# Mutations in a minibinder against spermidine N(1)-acetyltransferase

Target, spermidine N(1)-acetyltransferase from Brevibacillus: MITDYPVLVTERLMLLHLSLHQADDLFEIFSKEETTHHVPRKIHKSKLDTVLYLEKRMADCAEKKAFIWAIYHRESGKTIGVAGLFQYAEKEKSASLGAVLHPDYRGKGMTYESLRAVMAYGFKEIGLVRMEGKCEATNTLSERVMQRLGMVYEGTLRKNVLIKGELRDSKVYSVLQDEYMEDD

Starting binder: MKKQYSLFSDYDPDDPDDRILRLAVEIFYFYLKTGDAERAKELGEKNLGDNPAARFVYENRIKNL

Backbone model:
Amino acid sequence: MITDYPVLVTERLMLLHLSLHQADDLFEIFSKEETTHHVPRKIHKSKLDTVLYLEKRMADCAEKKAFIWAIYHRESGKTIGVAGLFQYAEKEKSASLGAVLHPDYRGKGMTYESLRAVMAYGFKEIGLVRMEGKCEATNTLSERVMQRLGMVYEGTLRKNVLIKGELRDSKVYSVLQDEYMEDD
Amino acid sequence: MKKQYSLFSDYDPDDPDDRILRLAVEIFYFYLKTGDAERAKELGEKNLGDNPAARFVYENRIKNL
Repeated sequence: MITDYPVLVTERLMLLHLSLHQADDLFEIFSKEETTHHVPRKIHKSKLDTVLYLEKRMADCAEKKAFIWAIYHRESGKTIGVAGLFQYAEKEKSASLGAVLHPDYRGKGMTYESLRAVMAYGFKEIGLVRMEGKCEATNTLSERVMQRLGMVYEGTLRKNVLIKGELRDSKVYSVLQDEYMEDD
Repeated sequence: MKKQYSLFSDYDPDDPDDRILRLAVEIFYFYLKTGDAERAKELGEKNLGDNPAARFVYENRIKNL
């Protein structure tokens, strides 16, 4: 059963299972234009758009294609984003990792904090051999997070993503299980 | 195949799978609006097929009404 993966707890955050109760907070994030600057995603125009997003992600988790959490910020009591592993390839023991964070919470190390916990779970509990991350080439905040996680630059995919009508480059990073430092 | 930005991907009205997912959610909202559990189950059984995301909605929101 897909909902048998755990809640994760960090210094400032709880990574909770997805639920429809988070739709209002997530709509606040996904309805902001600035959350689309570096990803090929439309602005959510109504709560229905966010409900459809949540149902689709929960279905992905139920099918074991993904392990996705809502990021709960303990001090404010708000859901401030999502983080997880997706494109899970069980035979290859690989997955992609990623996060979306409320713009007002960016630049404070919370994306790193979330993804550090996700990475630990992926290597220690799922048994992944490889995790990969991508970001649009000018998304320096995301690139710095991947570097801080100890991920290794693999290359730039040229003009492989359409964002706001313009073909853009993506940078690819990865980390291997034997490069992962277990200093908890 | 589709690009794999699954944390960022939106509903696509031109994607048949996403249209069926939307239908599943709308059937559940029909139930919430009318209280007609038997009609919601009938509509779900008839119209949702085997699409994984729509089946997820049916199994978790509609089937046991």

All structures and binding effects here are computed, and only experiments could confirm them.

## The binder's N-terminal loop and helices

The first candidate, D10M with L21A, ranks far lower than the starting design. Originally, binder loop residue Asp10 lies against target Arg41 and hydrogen-bonds to His44 and the Lys42 backbone, while Leu21 in helix 1 meets target Lys56. The mutant cannot be placed reliably. Lost hydrogen bonds or reduced packing could each be responsible.

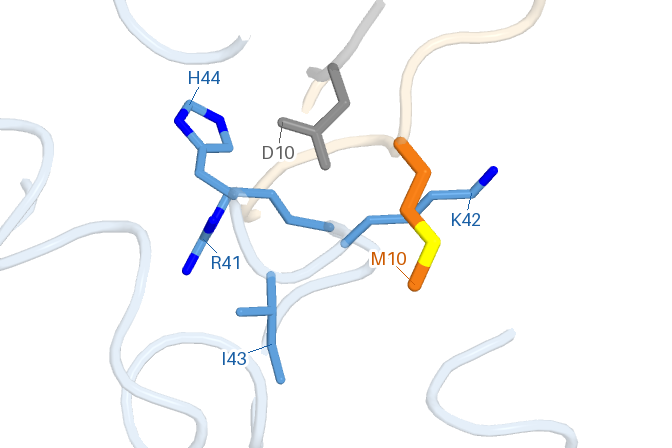
D10M overlaid on the earlier pose near target Arg41, Lys42 and His44, with the old side chain gray, the new one orange and target residues blue. Each close-up shows one of several predicted models, with close polar atoms joined by dashes; the description keeps to bonds found in a majority of the models.

K3S with V25H is predicted to be deleterious. Binder Lys3, in the loop, has no consistent contact, whereas Val25 in helix 1 rests against target Leu52. The new pose is uncertain, but a polar histidine may suit that leucine poorly.

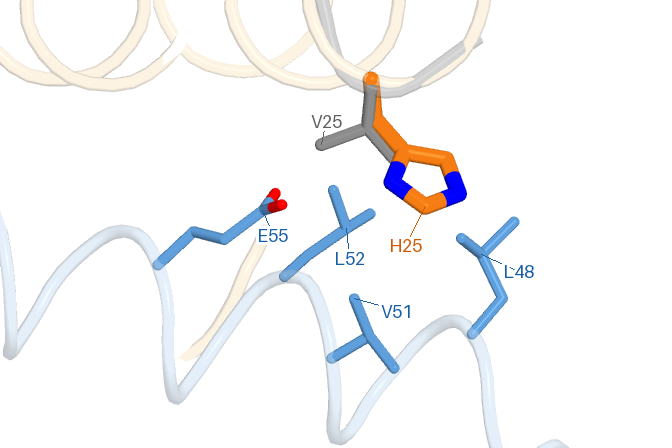
V25H beside target Leu48, Val51, Leu52 and Glu55.

L21V with F56I brings a large predicted loss. Binder Leu21 contacts target Lys56, and Phe56 in helix 3 covers target Met58, Ala59 and Ala62. Smaller, β-branched replacements may reach less far and fit helices less well, though no dependable pose confirms this.

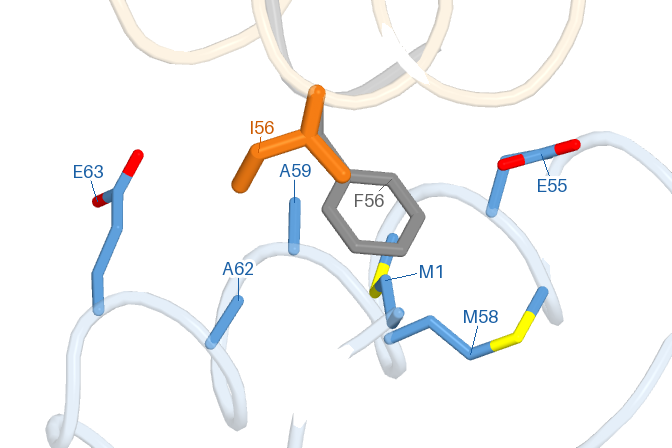
F56I beside target Met58, Ala59 and Ala62.

L7E with L32E ranks higher and becomes the best design so far. Binder Leu7 occupies a largely nonpolar pocket formed by target Ile68, Val82, Phe86, Gly98 and Ala99; Glu7 keeps only the Phe86 contact. Position 32 in helix 1 has no persistent contact before or after. Binder Asp10 trades its hydrogen bond to the target Lys42 backbone for contact with Tyr53 and a backbone hydrogen bond to Lys56, and binder Asp12 gains a salt bridge to Lys42. These loop contacts may offset the lost packing, but neither mutation is tested alone.

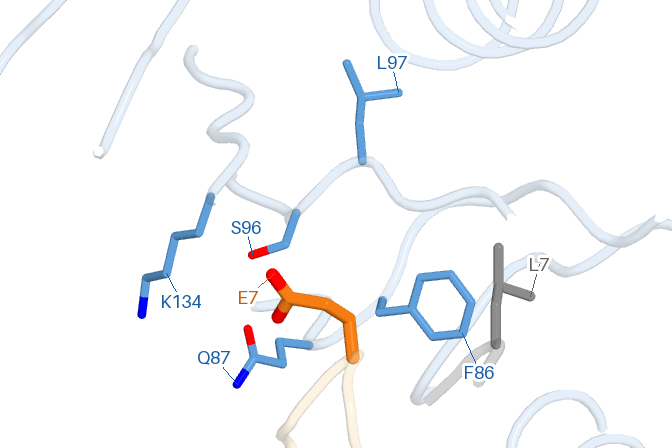
L7E near target Phe86, Gln87 and Lys134, with the old binder overlaid on the new pose.

Added to that design, F56S is predicted to destabilize the complex greatly. No reliable pose remains. A small, polar serine probably cannot replace the aromatic ring over target Met58, Ala59 and Ala62, suggesting that this helical patch needs a broad nonpolar partner.

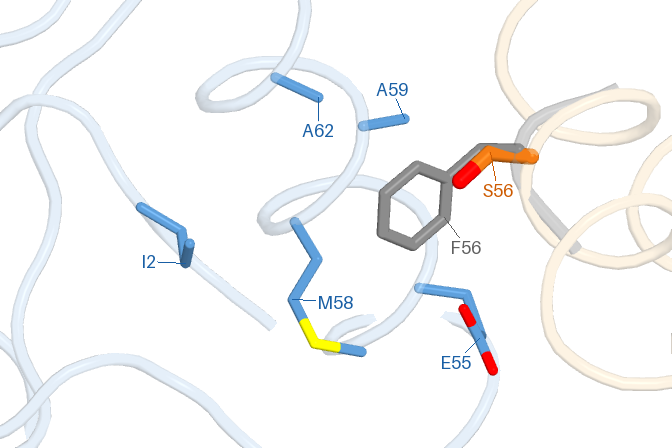
F56S beside target Met58, Ala59 and Ala62.

Y5N with D12E ranks far lower. In the best design so far, binder Tyr5 lacks a stable contact and Asp12 pairs with target Lys42. The mutant shifts: Asn5 only grazes the target around His38 and Lys134, and Glu12 brushes Pro40. Binder Glu7, Phe8 and Asp10 also lose packing. Keeping the negative charge at position 12 does not preserve the salt bridge here.

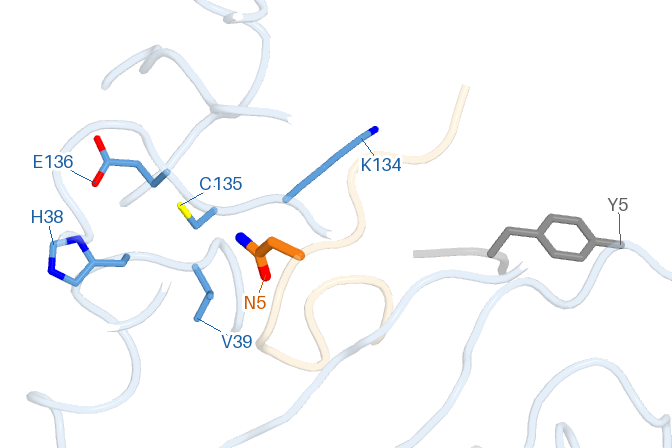
Y5N near target His38, Val39 and Lys134, with the old binder overlaid on the new pose.

## The target's helical face and neighboring loop

L21F with N60R is predicted to bind much worse. Binder Leu21 sits against target Leu52 and Lys56, while Asn60 in helix 3 has no regular partner. Phenylalanine may crowd the interface, but the mutant's placement is unresolved and the added arginine could also contribute.

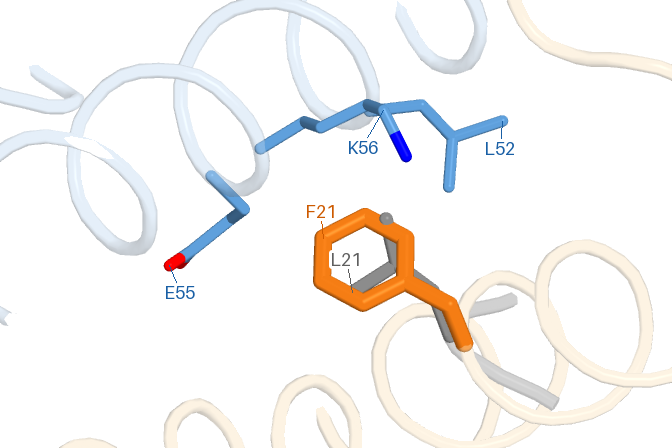
L21F beside target Leu52, Glu55 and Lys56.

Y11F with Y29F gives a large predicted loss. Binder loop position 11 retains its contact with target Leu52, and position 29 in helix 1 goes from grazing Leu48 and Val51 to resting on Leu48. However, binder Asp12 and Asp14 lose their salt bridges to target Lys42, and Asp10 loses its backbone hydrogen bond to Lys56. Removing one or both hydroxyls may therefore disturb the loop indirectly.

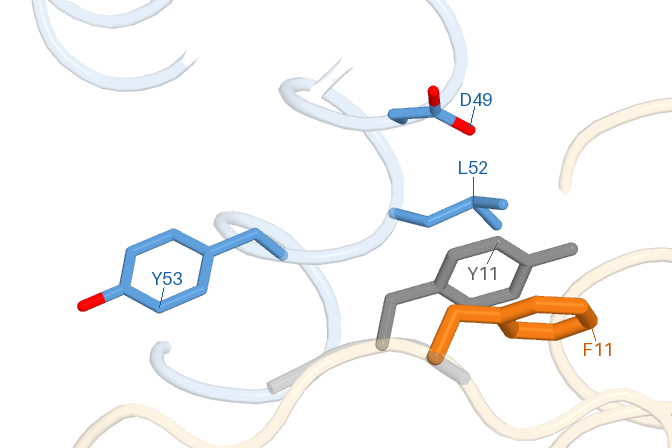
Y11F beside target Asp49, Leu52 and Tyr53.

F8L with L21I ranks far lower. Binder Phe8, in the loop, contacts target Val39, and Leu21 contacts target Leu52 and Lys56. Both replacements remain hydrophobic, yet no trustworthy pose emerges. Side-chain shape probably matters, although the pair does not show at which position.

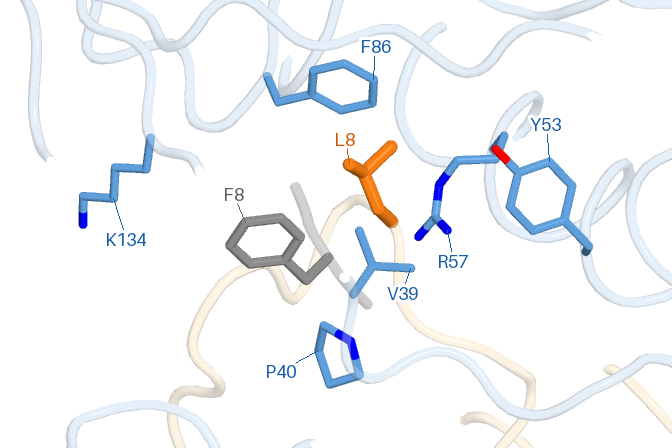
F8L among target Val39, Tyr53, Arg57 and Phe86.

A53M is predicted to be strongly deleterious. Binder Ala53 in helix 3 lies just within reach of target Lys56 and Ala59. The mutant's position is uncertain, but there may be too little room between the helices for methionine.

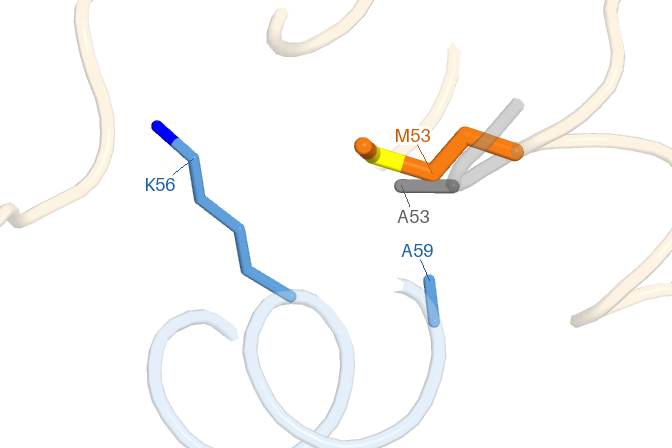
A53M beside target Lys56 and Ala59.

V25I with Y29F is predicted to bind far worse. Binder Val25 meets target Leu52, and Tyr29 lightly contacts Leu48 and Val51; their replacements cannot be located with confidence. Both candidates containing Y29F fare badly, but neither isolates it, and isoleucine's extra bulk could also matter.

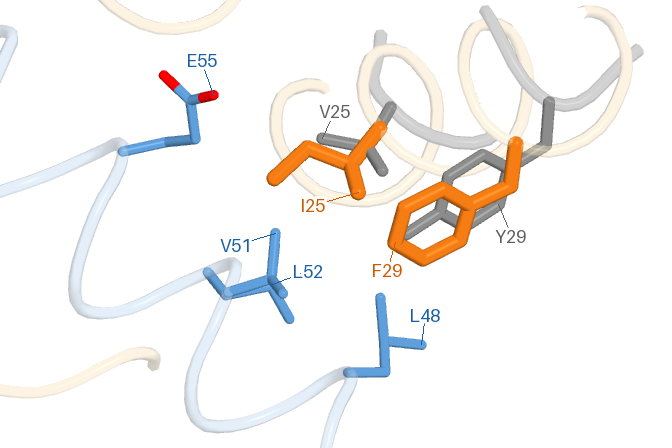
V25I and Y29F beside target Leu48, Val51 and Leu52.

## The target's pocket and the surface around Leu52

F8D with D18W brings a large predicted gain, and both join L7E and L32E in the best design so far. Binder position 8 exchanges contact with target Val39 for a hydrogen bond to Tyr53. In helix 1, the Asp18 salt bridge to target Lys56 gives way to a tryptophan lying across Leu52, Tyr53 and Lys56. The pose changes: binder Tyr11 leaves target Leu52 for Arg41 and Lys42, forming a backbone-to-backbone hydrogen bond with the latter, while Asp10 releases Tyr53 and Lys56. The broad indole ring plausibly buries more nonpolar surface, but its contribution cannot be separated from that of Asp8.

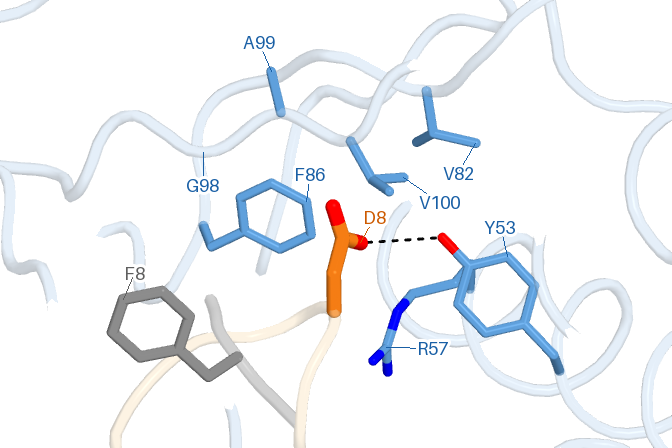
F8D near target Tyr53, Arg57 and Phe86, with the old binder overlaid on the new pose.

Against this design, R22Q with V25K ranks far lower. Binder Arg22 and Val25 in helix 1 both lean on target Leu48 and Leu52. The mutant has no well-defined pose. Shortening residue 22 may remove packing, and lysine at 25 may put a charge against these leucines.

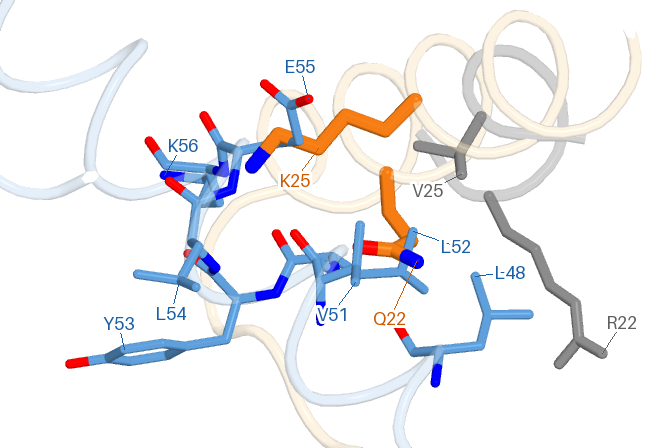
V25K and R22Q overlaid on the earlier pose near target Leu48, Leu52 and Glu55.

V25L alone is predicted to destabilize the complex greatly. Binder Leu25 keeps target Leu52 but exchanges Leu48 for Val51 and Glu55. Binder Tyr5 gains a hydrogen bond to target Ser170, and Asp8 gains contacts with Ala99 and Val100. The contacts do not readily explain the loss, although a preference for compact valine would fit every candidate altered at position 25.

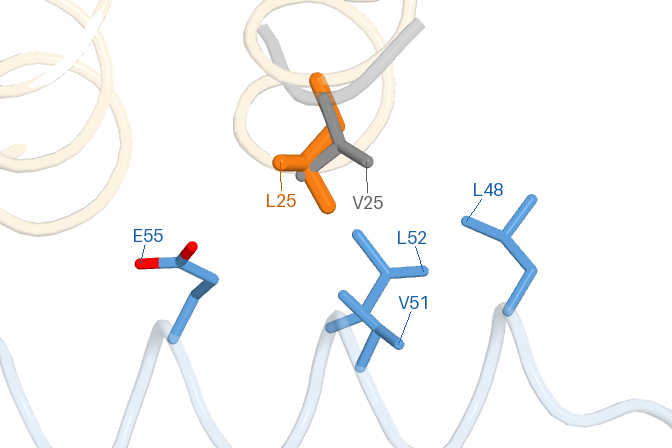
V25L beside target Leu48, Val51, Leu52 and Glu55.

D8L is predicted to be beneficial and is kept. Where binder Asp8 hydrogen-bonds to target Tyr53, Leu8 makes backbone hydrogen bonds to Tyr53 and Arg57 and fills the pocket of Ile68, Val82, Ala83, Phe86, Gly98 and Ala99. The binder repositions, bringing its Ser9, Tyr11 and Arg61 against target Phe30, Leu52 and Leu20, respectively. Hydrophobic burial in the pocket originally held by Leu7 probably explains the gain. The earlier loss with Leu8 may thus reflect the accompanying L21I or the absence of Trp18.

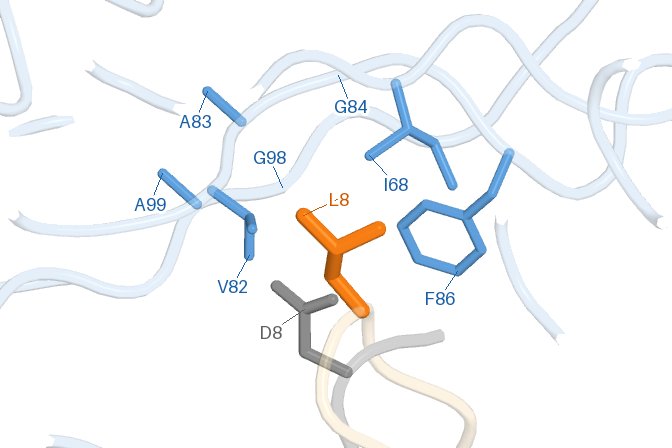
D8L among target Ile68, Val82, Phe86 and Ala99.

## The interface as a whole

The best design overall carries L7E, F8L, D18W and L32E. It ranks far higher than the start, and its interface is predicted with confidence.

Final binder: MKKQYSELSDYDPDDPDWRILRLAVEIFYFYEKTGDAERAKELGEKNLGDNPAARFVYENRIKNL

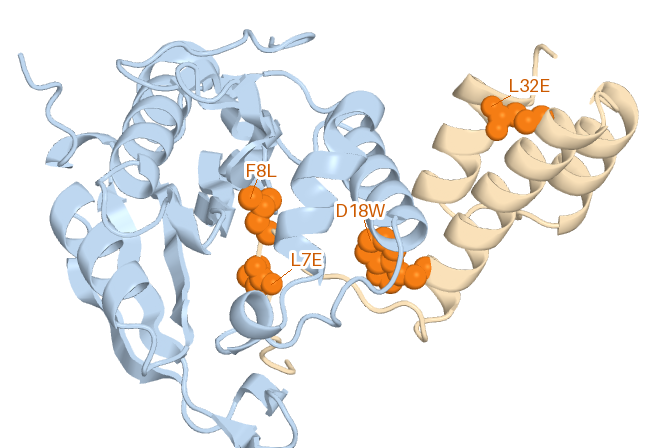
The final complex, with the target pale blue, the binder pale orange and side chains that differ from the start as orange spheres.

In the binder's loop, the predictions favor leucine at position 8, alongside Glu7 and Trp18, to fill the target pocket around Val82 and Phe86. They also favor retaining Tyr5, which lies against target Pro40 and Val161, and Asp10 and Tyr11, which hydrogen-bond to target Arg57 and to Lys42 and Asp49, respectively.

On the target's helical face, the predictions favor nonpolar side chains of closely matched size. Binder Trp18, Leu21 and Val25 gather with Arg22 around target Leu52, and Tyr29 meets Leu48. Binder Phe56 covers target Met58, Ala59 and Ala62, with a small Ala53 nearby and Arg61 forming a salt bridge to target Glu55.

Single mutations argue most directly against serine at binder position 56, methionine at 53 and leucine at 25. Paired mutations suggest, less certainly, avoiding replacement of Leu21, polar or charged residues at 25, and removal of the hydroxyls of Tyr11 and Tyr29.